# Interface edits in an antibody Fv against a YmgB/AriR family protein

The target was a biofilm development regulator of the YmgB/AriR family, from Erwiniaceae.

Target sequence: MPQTRVGPALQNYLDSPDEQYATEAAIIGSIVRKLVATTGHVNNRAIILALVNELESKNNPIHQDVLRNCLQIVVGHTPDENN

Starting Fv, numbered sequentially along each chain: VH: EVQLQESGPGLVKPGGSLSLSCAASGFTFSYHDMSWVRQTPERGLEWVAYIRRTGRTYYAPSTVKGRFTVSRDNAKNTLYLQMNSLTSEDTAVYYCAAEDPKSPGRLAYWGQGTLVTVSS VL: DIQMTQSPASLSASVGDRVTITCRASENVILLLAWYQQKPGKSPKLLVYNADKLEEGVPSRFSGSGSGTDFSLTISSLQPEDFATYYCQHGNFDQPTFGSGTKLEIK

The two are predicted to dock like this:
């Protein structure tokens, strides 16, 4: 059964992010809100897919670096789950 | 044409040090995250370290921690690897590789490789 | 640490055969997986990234598939130049890991 919510580890991080990654946390939060608004559900896999697509569309190296950080944060807070 | 060229081969005794360099051309070096990858017949490809375009570094955990330092000079289009306290287990072909900026782990450009031999 | 298990370790096949090589990750890598081809004495060559996207210039007989933990590389009709060693690699920044390789040999 697909997840319909952000995983607890990622949600806990987004609630109190490291100060140095405040921008990345805000971007991840924005993607969560967009996914909920457009599809009615969200899970960590959907966030990762959205970040991959966003990164592929960017040509500015600063934006690319920030999006790569976003991916690292989300992947790092996505535990091994078989569903 | 994209080119990555590692420094020439090195022979060093156990406990010694060696610095590798990798000269880049044919692309905007400062836009690419860079990696060092090494290879032996026994262990295959082993990712060693990478450095973000901004200078942040990451290392393979237990095999290289504290002994190797990756750095870059964007003005000279050059990637470096400082290797200290070398053992025979560090004998390998060392490659530099450039990651495509749009896809993590997409090592699109590779150097020819340089042999590092750690031997008595 | 994410472990990458490639299977088989070696494979014998004939020109024209359809071949599938598999890679299993010990943890969910979503789609951050790449495939490389390497011939003796040469550098690795990127074939596939993000699980199923073909690198420019790579022949269309190569395809990647999978997501999560189970991934495969398929060569639909082997050519003489395809006999090489193939490696999978996940792109997780904390634990970039290559598989142990699959040697594809001529039968």

All structures and binding outcomes described here were computational predictions, and none was measured.

## 1. Heavy 101 and 104, light 49

Heavy P101→S, heavy P104→E and light Y49→D came out far behind the starting design in the prediction, so it remained the reference. Heavy P104, in CDR-H3, had rested against target L55 and L71, while the other two residues only grazed the target. The variant could not be placed reliably, perhaps partly because glutamate brought a charge to that hydrophobic patch.

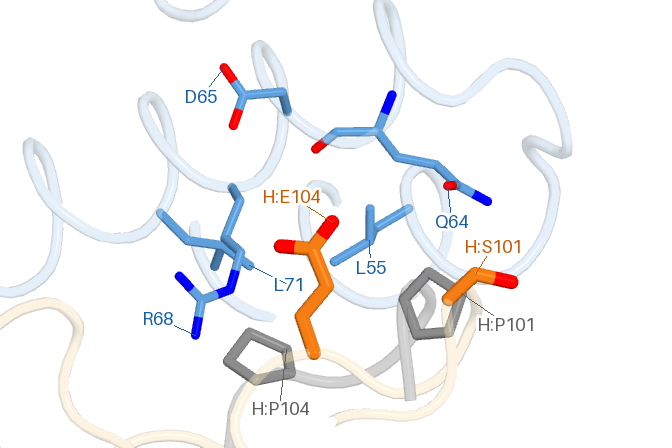
Heavy P104→E and P101→S, overlaid on the earlier pose near target L55, Q64 and L71, with old side chains gray, new ones orange and target residues blue. Dashes in these pictures mark polar contacts in a single prediction; a bond that most other predictions lack is treated as absent in the text.

## 2. Heavy 53, 56 and 99

With heavy R53→K, R56→K and E99→D, predicted affinity fell sharply. The CDR-H2 arginines had hydrogen-bonded to target Q64 and Y21, respectively, and heavy E99 had formed a salt bridge with target R68. Every charge was preserved, yet no dependable complex emerged, suggesting that reach or hydrogen-bond geometry also mattered.

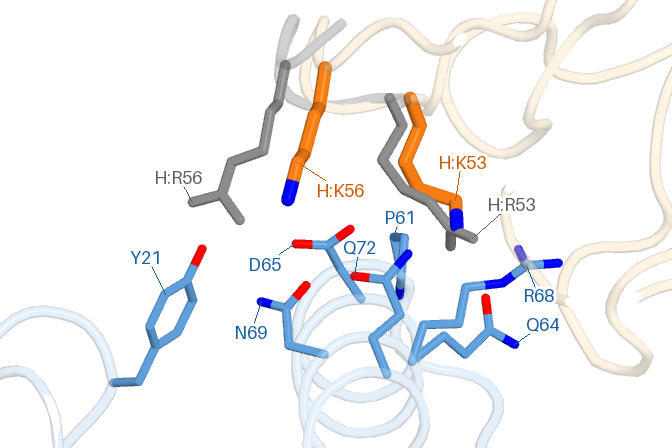
Heavy R53→K and R56→K, with target Y21, P61, Q64 and D65.

## 3. Heavy 99 and 102, light 94

Heavy E99→D, heavy K102→Y and light D94→Y were together predicted to be strongly deleterious. In the reference, heavy E99 paired with target R68, heavy K102 hydrogen-bonded to target N59 and the E56 backbone, and light D94 bonded to target Q72. A shorter acid or the bulky rings could have disrupted these polar contacts, but the new arrangement was too uncertain to interpret.

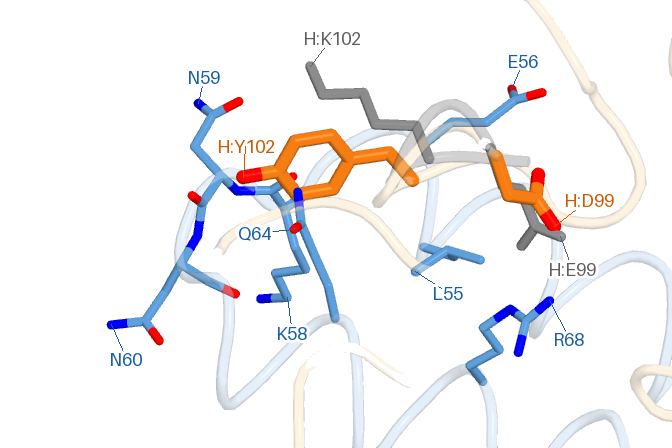
Heavy K102→Y and E99→D, superposed on the earlier pose beside target E56, N59 and R68.

## 4. Heavy 33 and 101, light 53

A large fall in predicted affinity followed heavy D33→G, heavy P101→I and light K53→G. Glycine removed the CDR-H1 carboxylate that had paired with target R68, while the other positions had made only marginal contact. Losing that salt bridge may have outweighed any relief of repulsion from target D65, although no trustworthy model was available to show it.

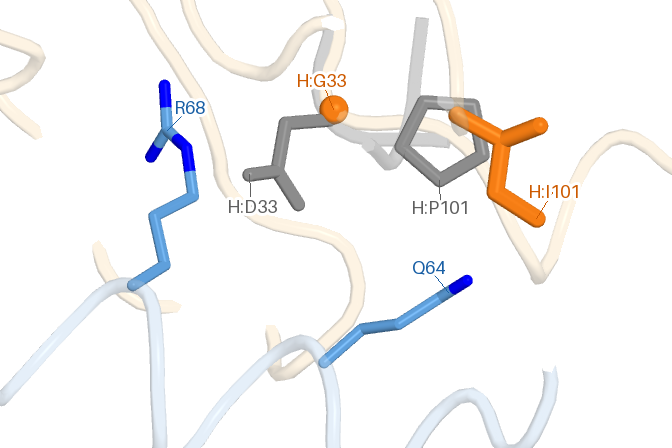
Heavy P101→I and D33→G, overlaid on the earlier pose with target Q64 and R68.

## 5. Heavy 58 and 101, light 31

This step combined heavy Y58→D, heavy P101→L and light L31→F, and finished far behind in the prediction. Light L31 had lain against target L49 and V52, where phenylalanine may have been too large. The heavy edits, near target Q72 and Q64, could equally have contributed, and the binding mode was unresolved.

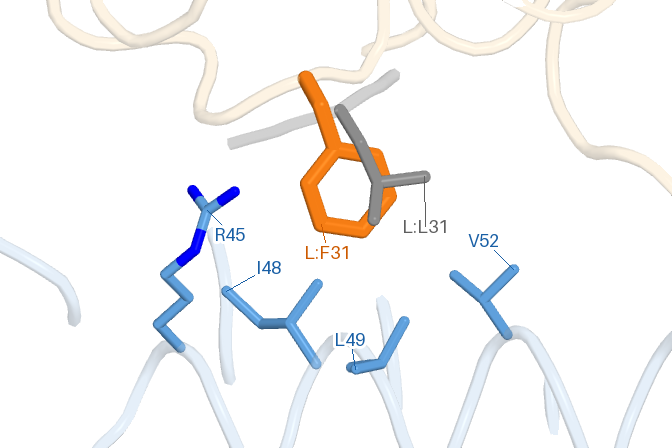
Light L31→F beside target R45, I48, L49 and V52.

## 6. Heavy 100 and 102, light 93

Heavy D100→H, heavy K102→R and light F93→M were predicted to be neutral as a set and were not retained. Arginine reproduced the lysine's contacts with target E56 and N59, and methionine covered target R68 and Q72 as phenylalanine had. Heavy 100 made no persistent contact in either form. Similar chemistry apparently preserved the interface.

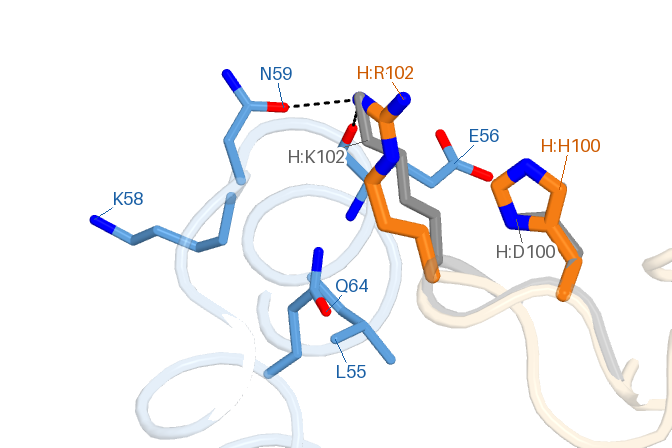
Heavy K102→R and D100→H, with target L55, E56 and N59.

## 7. Light 31

Predicted affinity rose with light L31→V alone, and this variant became the reference. Leucine had contacted target L49 and V52, whereas valine kept only L49. The contacts therefore did not explain the gain, although a smaller, less flexible side chain may have fitted CDR-L1 more comfortably against the helix.

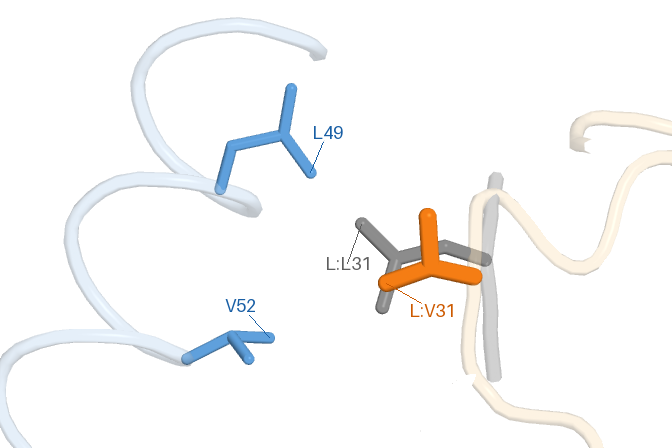
Light L31→V next to target L49 and V52.

## 8. Heavy 53 and 104, light 30

Heavy R53→H, heavy P104→W and light I30→Y lowered predicted affinity greatly. Heavy R53 had bonded to the backbone of target P61. Heavy P104 had sat against target L55, R68 and L71, and light I30 against target R45, I48 and L49. Large aromatic rings may have crowded these sites, though the prediction settled on no clear orientation.

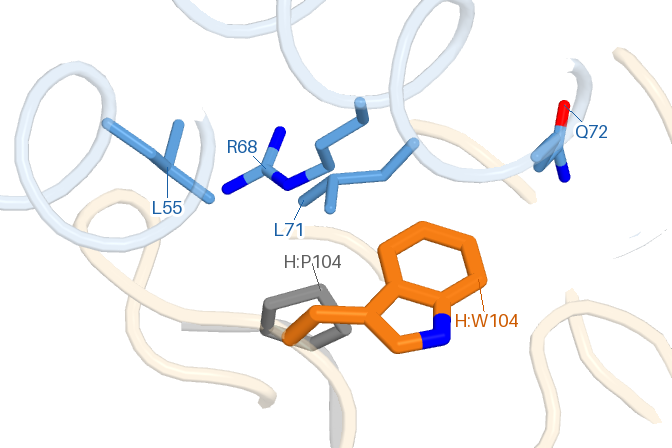
Heavy P104→W among target L55, R68, L71 and Q72.

## 9. Heavy 101

On its own, heavy P101→K was predicted to be severely deleterious. The proline had leaned on target Q64, and with lysine the Fv had no well-defined placement. Serine, isoleucine and leucine here had also appeared in losing combinations, consistent with proline's constrained backbone helping to shape CDR-H3.

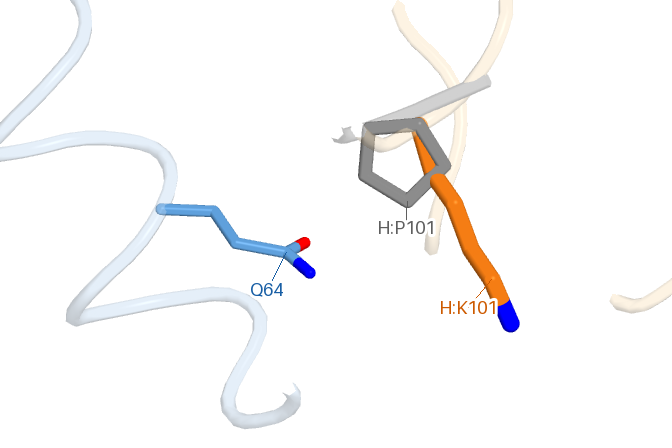
Heavy P101→K beside target Q64.

## 10. Heavy 99, light 28 and 53

The variant carrying heavy E99→P, light N28→S and light K53→D came out far behind in the prediction. Proline removed the acid that had paired with target R68, and light D53 put a negative charge at a position bordering target E56. Light N28 had only brushed target R45 and E81. Either charge change was a plausible cause, but the complex was too uncertain to tell.

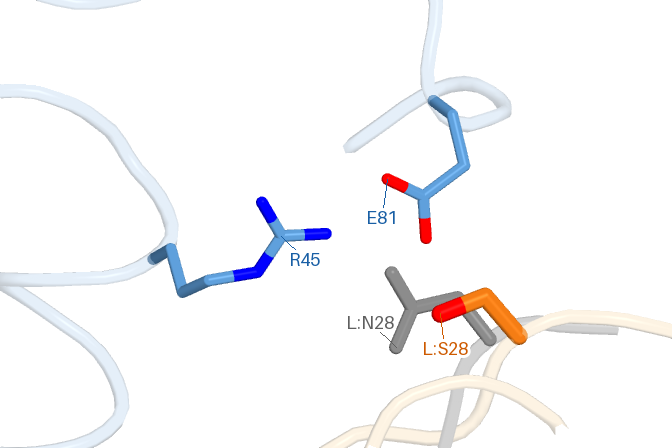
Light N28→S, laid over the earlier pose with target R45 and E81.

## 11. Light 28

Light N28→R left predicted affinity essentially unchanged, and the reference was kept. In place of asparagine's glancing contacts, arginine stood near the like-charged target R45, while light Y49 gained a hydrogen bond to target E56. These effects may have offset each other.

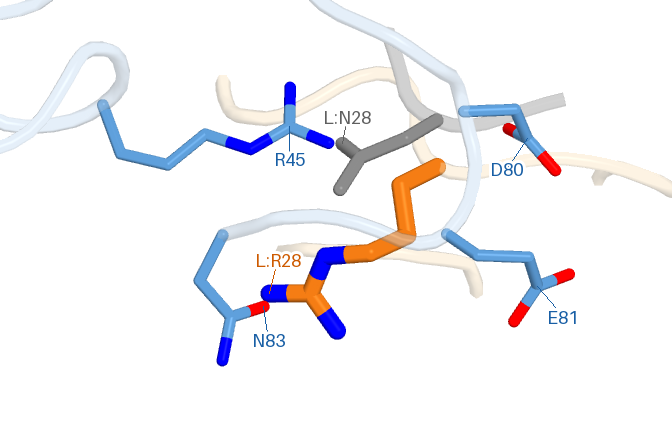
Light N28→R, with target R45, D80, E81 and N83.

## 12. Heavy 33 and 52, light 50

Predicted affinity fell steeply with heavy D33→N, heavy R52→T and light N50→D. The heavy edits removed the charges behind salt bridges to target R68 and D65, respectively, and the light edit turned a hydrogen-bond partner of target E56 into a potentially repulsive acid. All three plausibly worsened charge complementarity, and no credible docking remained.

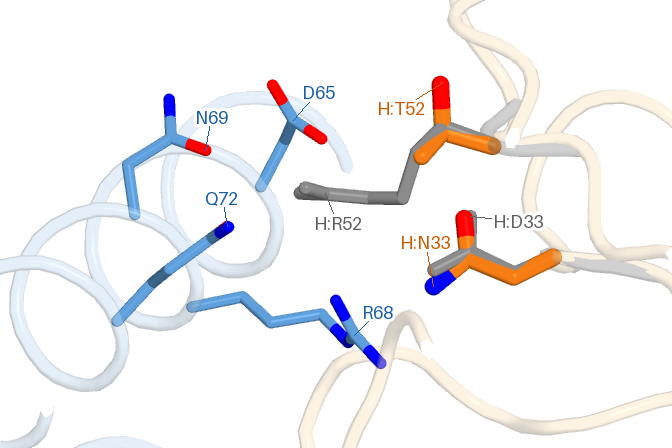
Heavy R52→T and D33→N, superposed on the earlier pose near target D65, R68 and N69.

## 13. Heavy 56 and 103, light 30

Heavy R56→S, heavy S103→A and light I30→V came out ahead in the prediction, and all were carried into the new reference. Heavy 56 gave up its hydrogen bond to target Y21, and heavy 103 still only skimmed target L55. Light V30 kept target I48 and L49 but lost R45. Contacts from CDR-H3 to target E56 and R68 also thinned, so the interface offered no evident reason for the gain. The bond to target Y21 appeared dispensable.

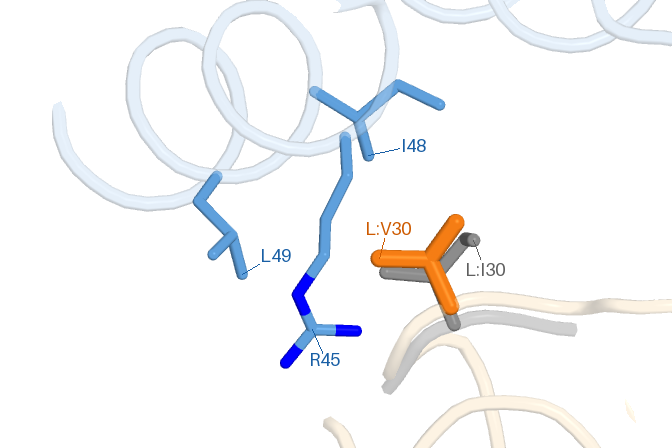
Light I30→V beside target R45, I48 and L49.

## 14. Heavy 31, light 30 and 51

Together, heavy Y31→D, light V30→I and light A51→E were predicted to be highly deleterious. Heavy Y31 had covered target P61 and light V30 had met target I48 and L49, while light A51 had no stable contact. The variant's position was indeterminate. Because earlier references had accommodated light I30, the new acids were the likelier cause.

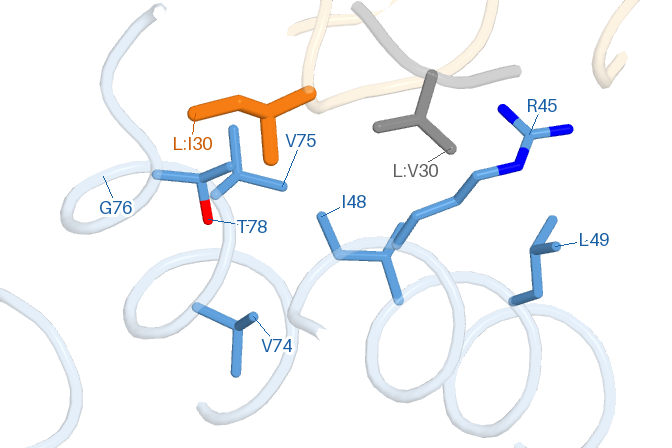
Light V30→I, overlaid on the earlier pose with target R45, I48, L49 and V75.

## 15. Heavy 102 and 103, light 29

After heavy K102→N, heavy A103→S and light V29→I, predicted affinity fell far below that of the reference. Asparagine may have been too short to reach target E56 and N59 as lysine and arginine had. The serine restored a previously tolerated residue, and light V29 had no lasting target contact, though enlarging it could have altered CDR-L1. No reliable structure distinguished these possibilities.

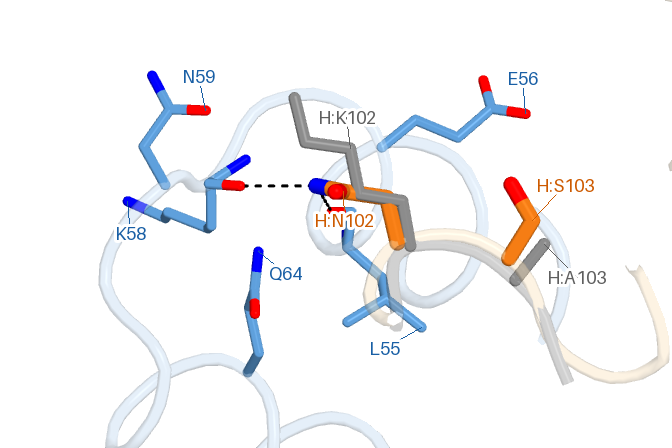
Heavy K102→N and A103→S near target L55, E56 and N59.

## 16. Heavy 31, light 50 and 93

Heavy Y31→H, light N50→I and light F93→H put the design far behind in the prediction. Heavy H31 still met target P61, and light I50 made closer contact with target V52. However, light F93 had spanned target R68, L71, Q72 and V75, whereas histidine merely grazed Q72 and G76. Packing on target L49 and the salt bridge from heavy R53 to target D65 also disappeared. Reduced hydrophobic coverage probably contributed, despite new contacts with target P79 and D80.

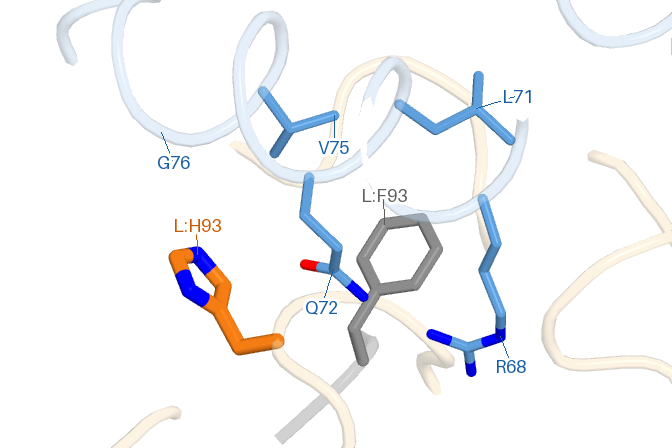
Light F93→H, with target R68, L71, Q72, V75 and G76.

## 17. Light 92, 93 and 96

The CDR-L3 edits light N92→L, F93→M and P96→M were predicted to be beneficial and entered the reference together. Where asparagine had made no regular contact, leucine reached target L71 and V75, previously covered by light F93. Light M93 retained target R68 and Q72, and light 96 still had no consistent partner.

Hydrogen bonds also appeared from heavy R52 to the target D65 backbone, from heavy Y58 to target Q72, and from the heavy D100 backbone to target R68. Meanwhile, heavy Y31 and P104 lost their packing on target P61 and L71, respectively. Leucine's fit to the nonpolar patch was a plausible source of the gain, but it was not tested alone.

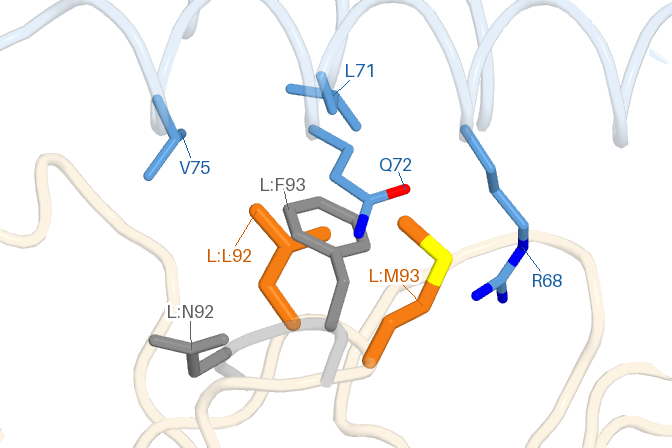
Light F93→M and N92→L beside target R68, L71, Q72 and V75.

## 18. Heavy 58

With heavy Y58→R, predicted affinity fell sharply. Tyrosine had hydrogen-bonded to target Q72, whereas arginine found no steady partner. The newly gained bonds of heavy R52 and D100 were lost, as was the contact of light L32 with target V52, and new contacts with target P61 and R45 did not compensate. Tyrosine may therefore have supported the wider network around target R68, where additional positive charge could be unfavorable.

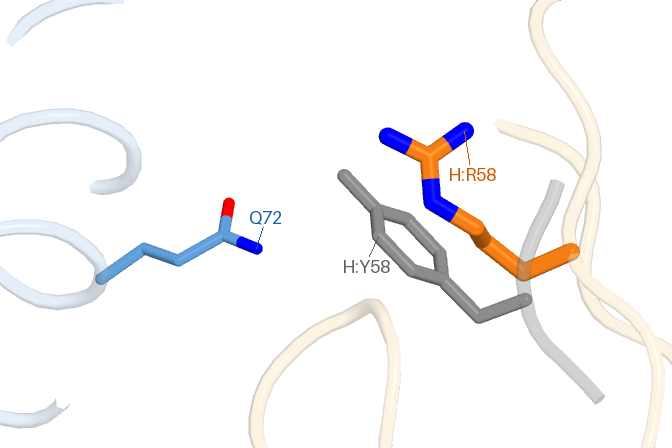
Heavy Y58→R next to target Q72.

## The resulting design and the target's preferences

The best design was the reference established in step 17, which came out far ahead of the start in the prediction. It carried heavy R56→S and S103→A, with light I30→V, L31→V, N92→L, F93→M and P96→M, and its interface was modelled with confidence.

Final sequence: VH: EVQLQESGPGLVKPGGSLSLSCAASGFTFSYHDMSWVRQTPERGLEWVAYIRRTGSTYYAPSTVKGRFTVSRDNAKNTLYLQMNSLTSEDTAVYYCAAEDPKAPGRLAYWGQGTLVTVSS VL: DIQMTQSPASLSASVGDRVTITCRASENVVVLLAWYQQKPGKSPKLLVYNADKLEEGVPSRFSGSGSGTDFSLTISSLQPEDFATYYCQHGLMDQMTFGSGTKLEIK

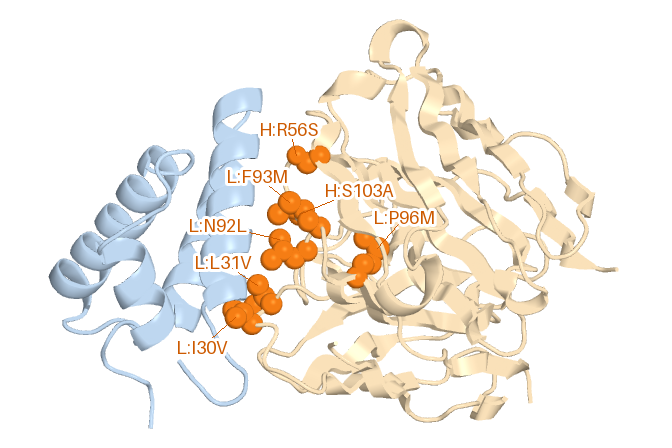
The whole final complex, with the target pale blue, the binder pale orange and side chains that differ from the start as orange spheres.

On the heavy chain, the predictions favored a polar network around target R68 and D65. The acids heavy D33 and E99 formed salt bridges with target R68, supported by hydrogen bonds from heavy Y50 and the CDR-H3 backbone. The arginines heavy R52 and R53 between them engaged target P61, Q64, D65 and N69. A long basic side chain at heavy 102 suited target E56 and N59, and the compact heavy P104 suited target L55. Single edits gave the clearest support for keeping proline at heavy 101 and tyrosine at heavy 58.

On the light chain, the predictions favored moderately sized hydrophobic residues: valines at 30 and 31 against the target I48 and L49 patch, leucine at 92 against target L71 and V75, and methionine or phenylalanine at 93 over target R68 and Q72. Of these, only the benefit of light V31 was isolated.

The predictions disfavored combinations that shortened or removed the acids facing target R68, put aromatic bulk at light 30, light 31 or heavy 104, or added acids near target E56 or the target L55 and L71 patch. Overall, they favored keeping the charged heavy-chain network intact while fitting aliphatic light-chain residues to the target's hydrophobic helical surface.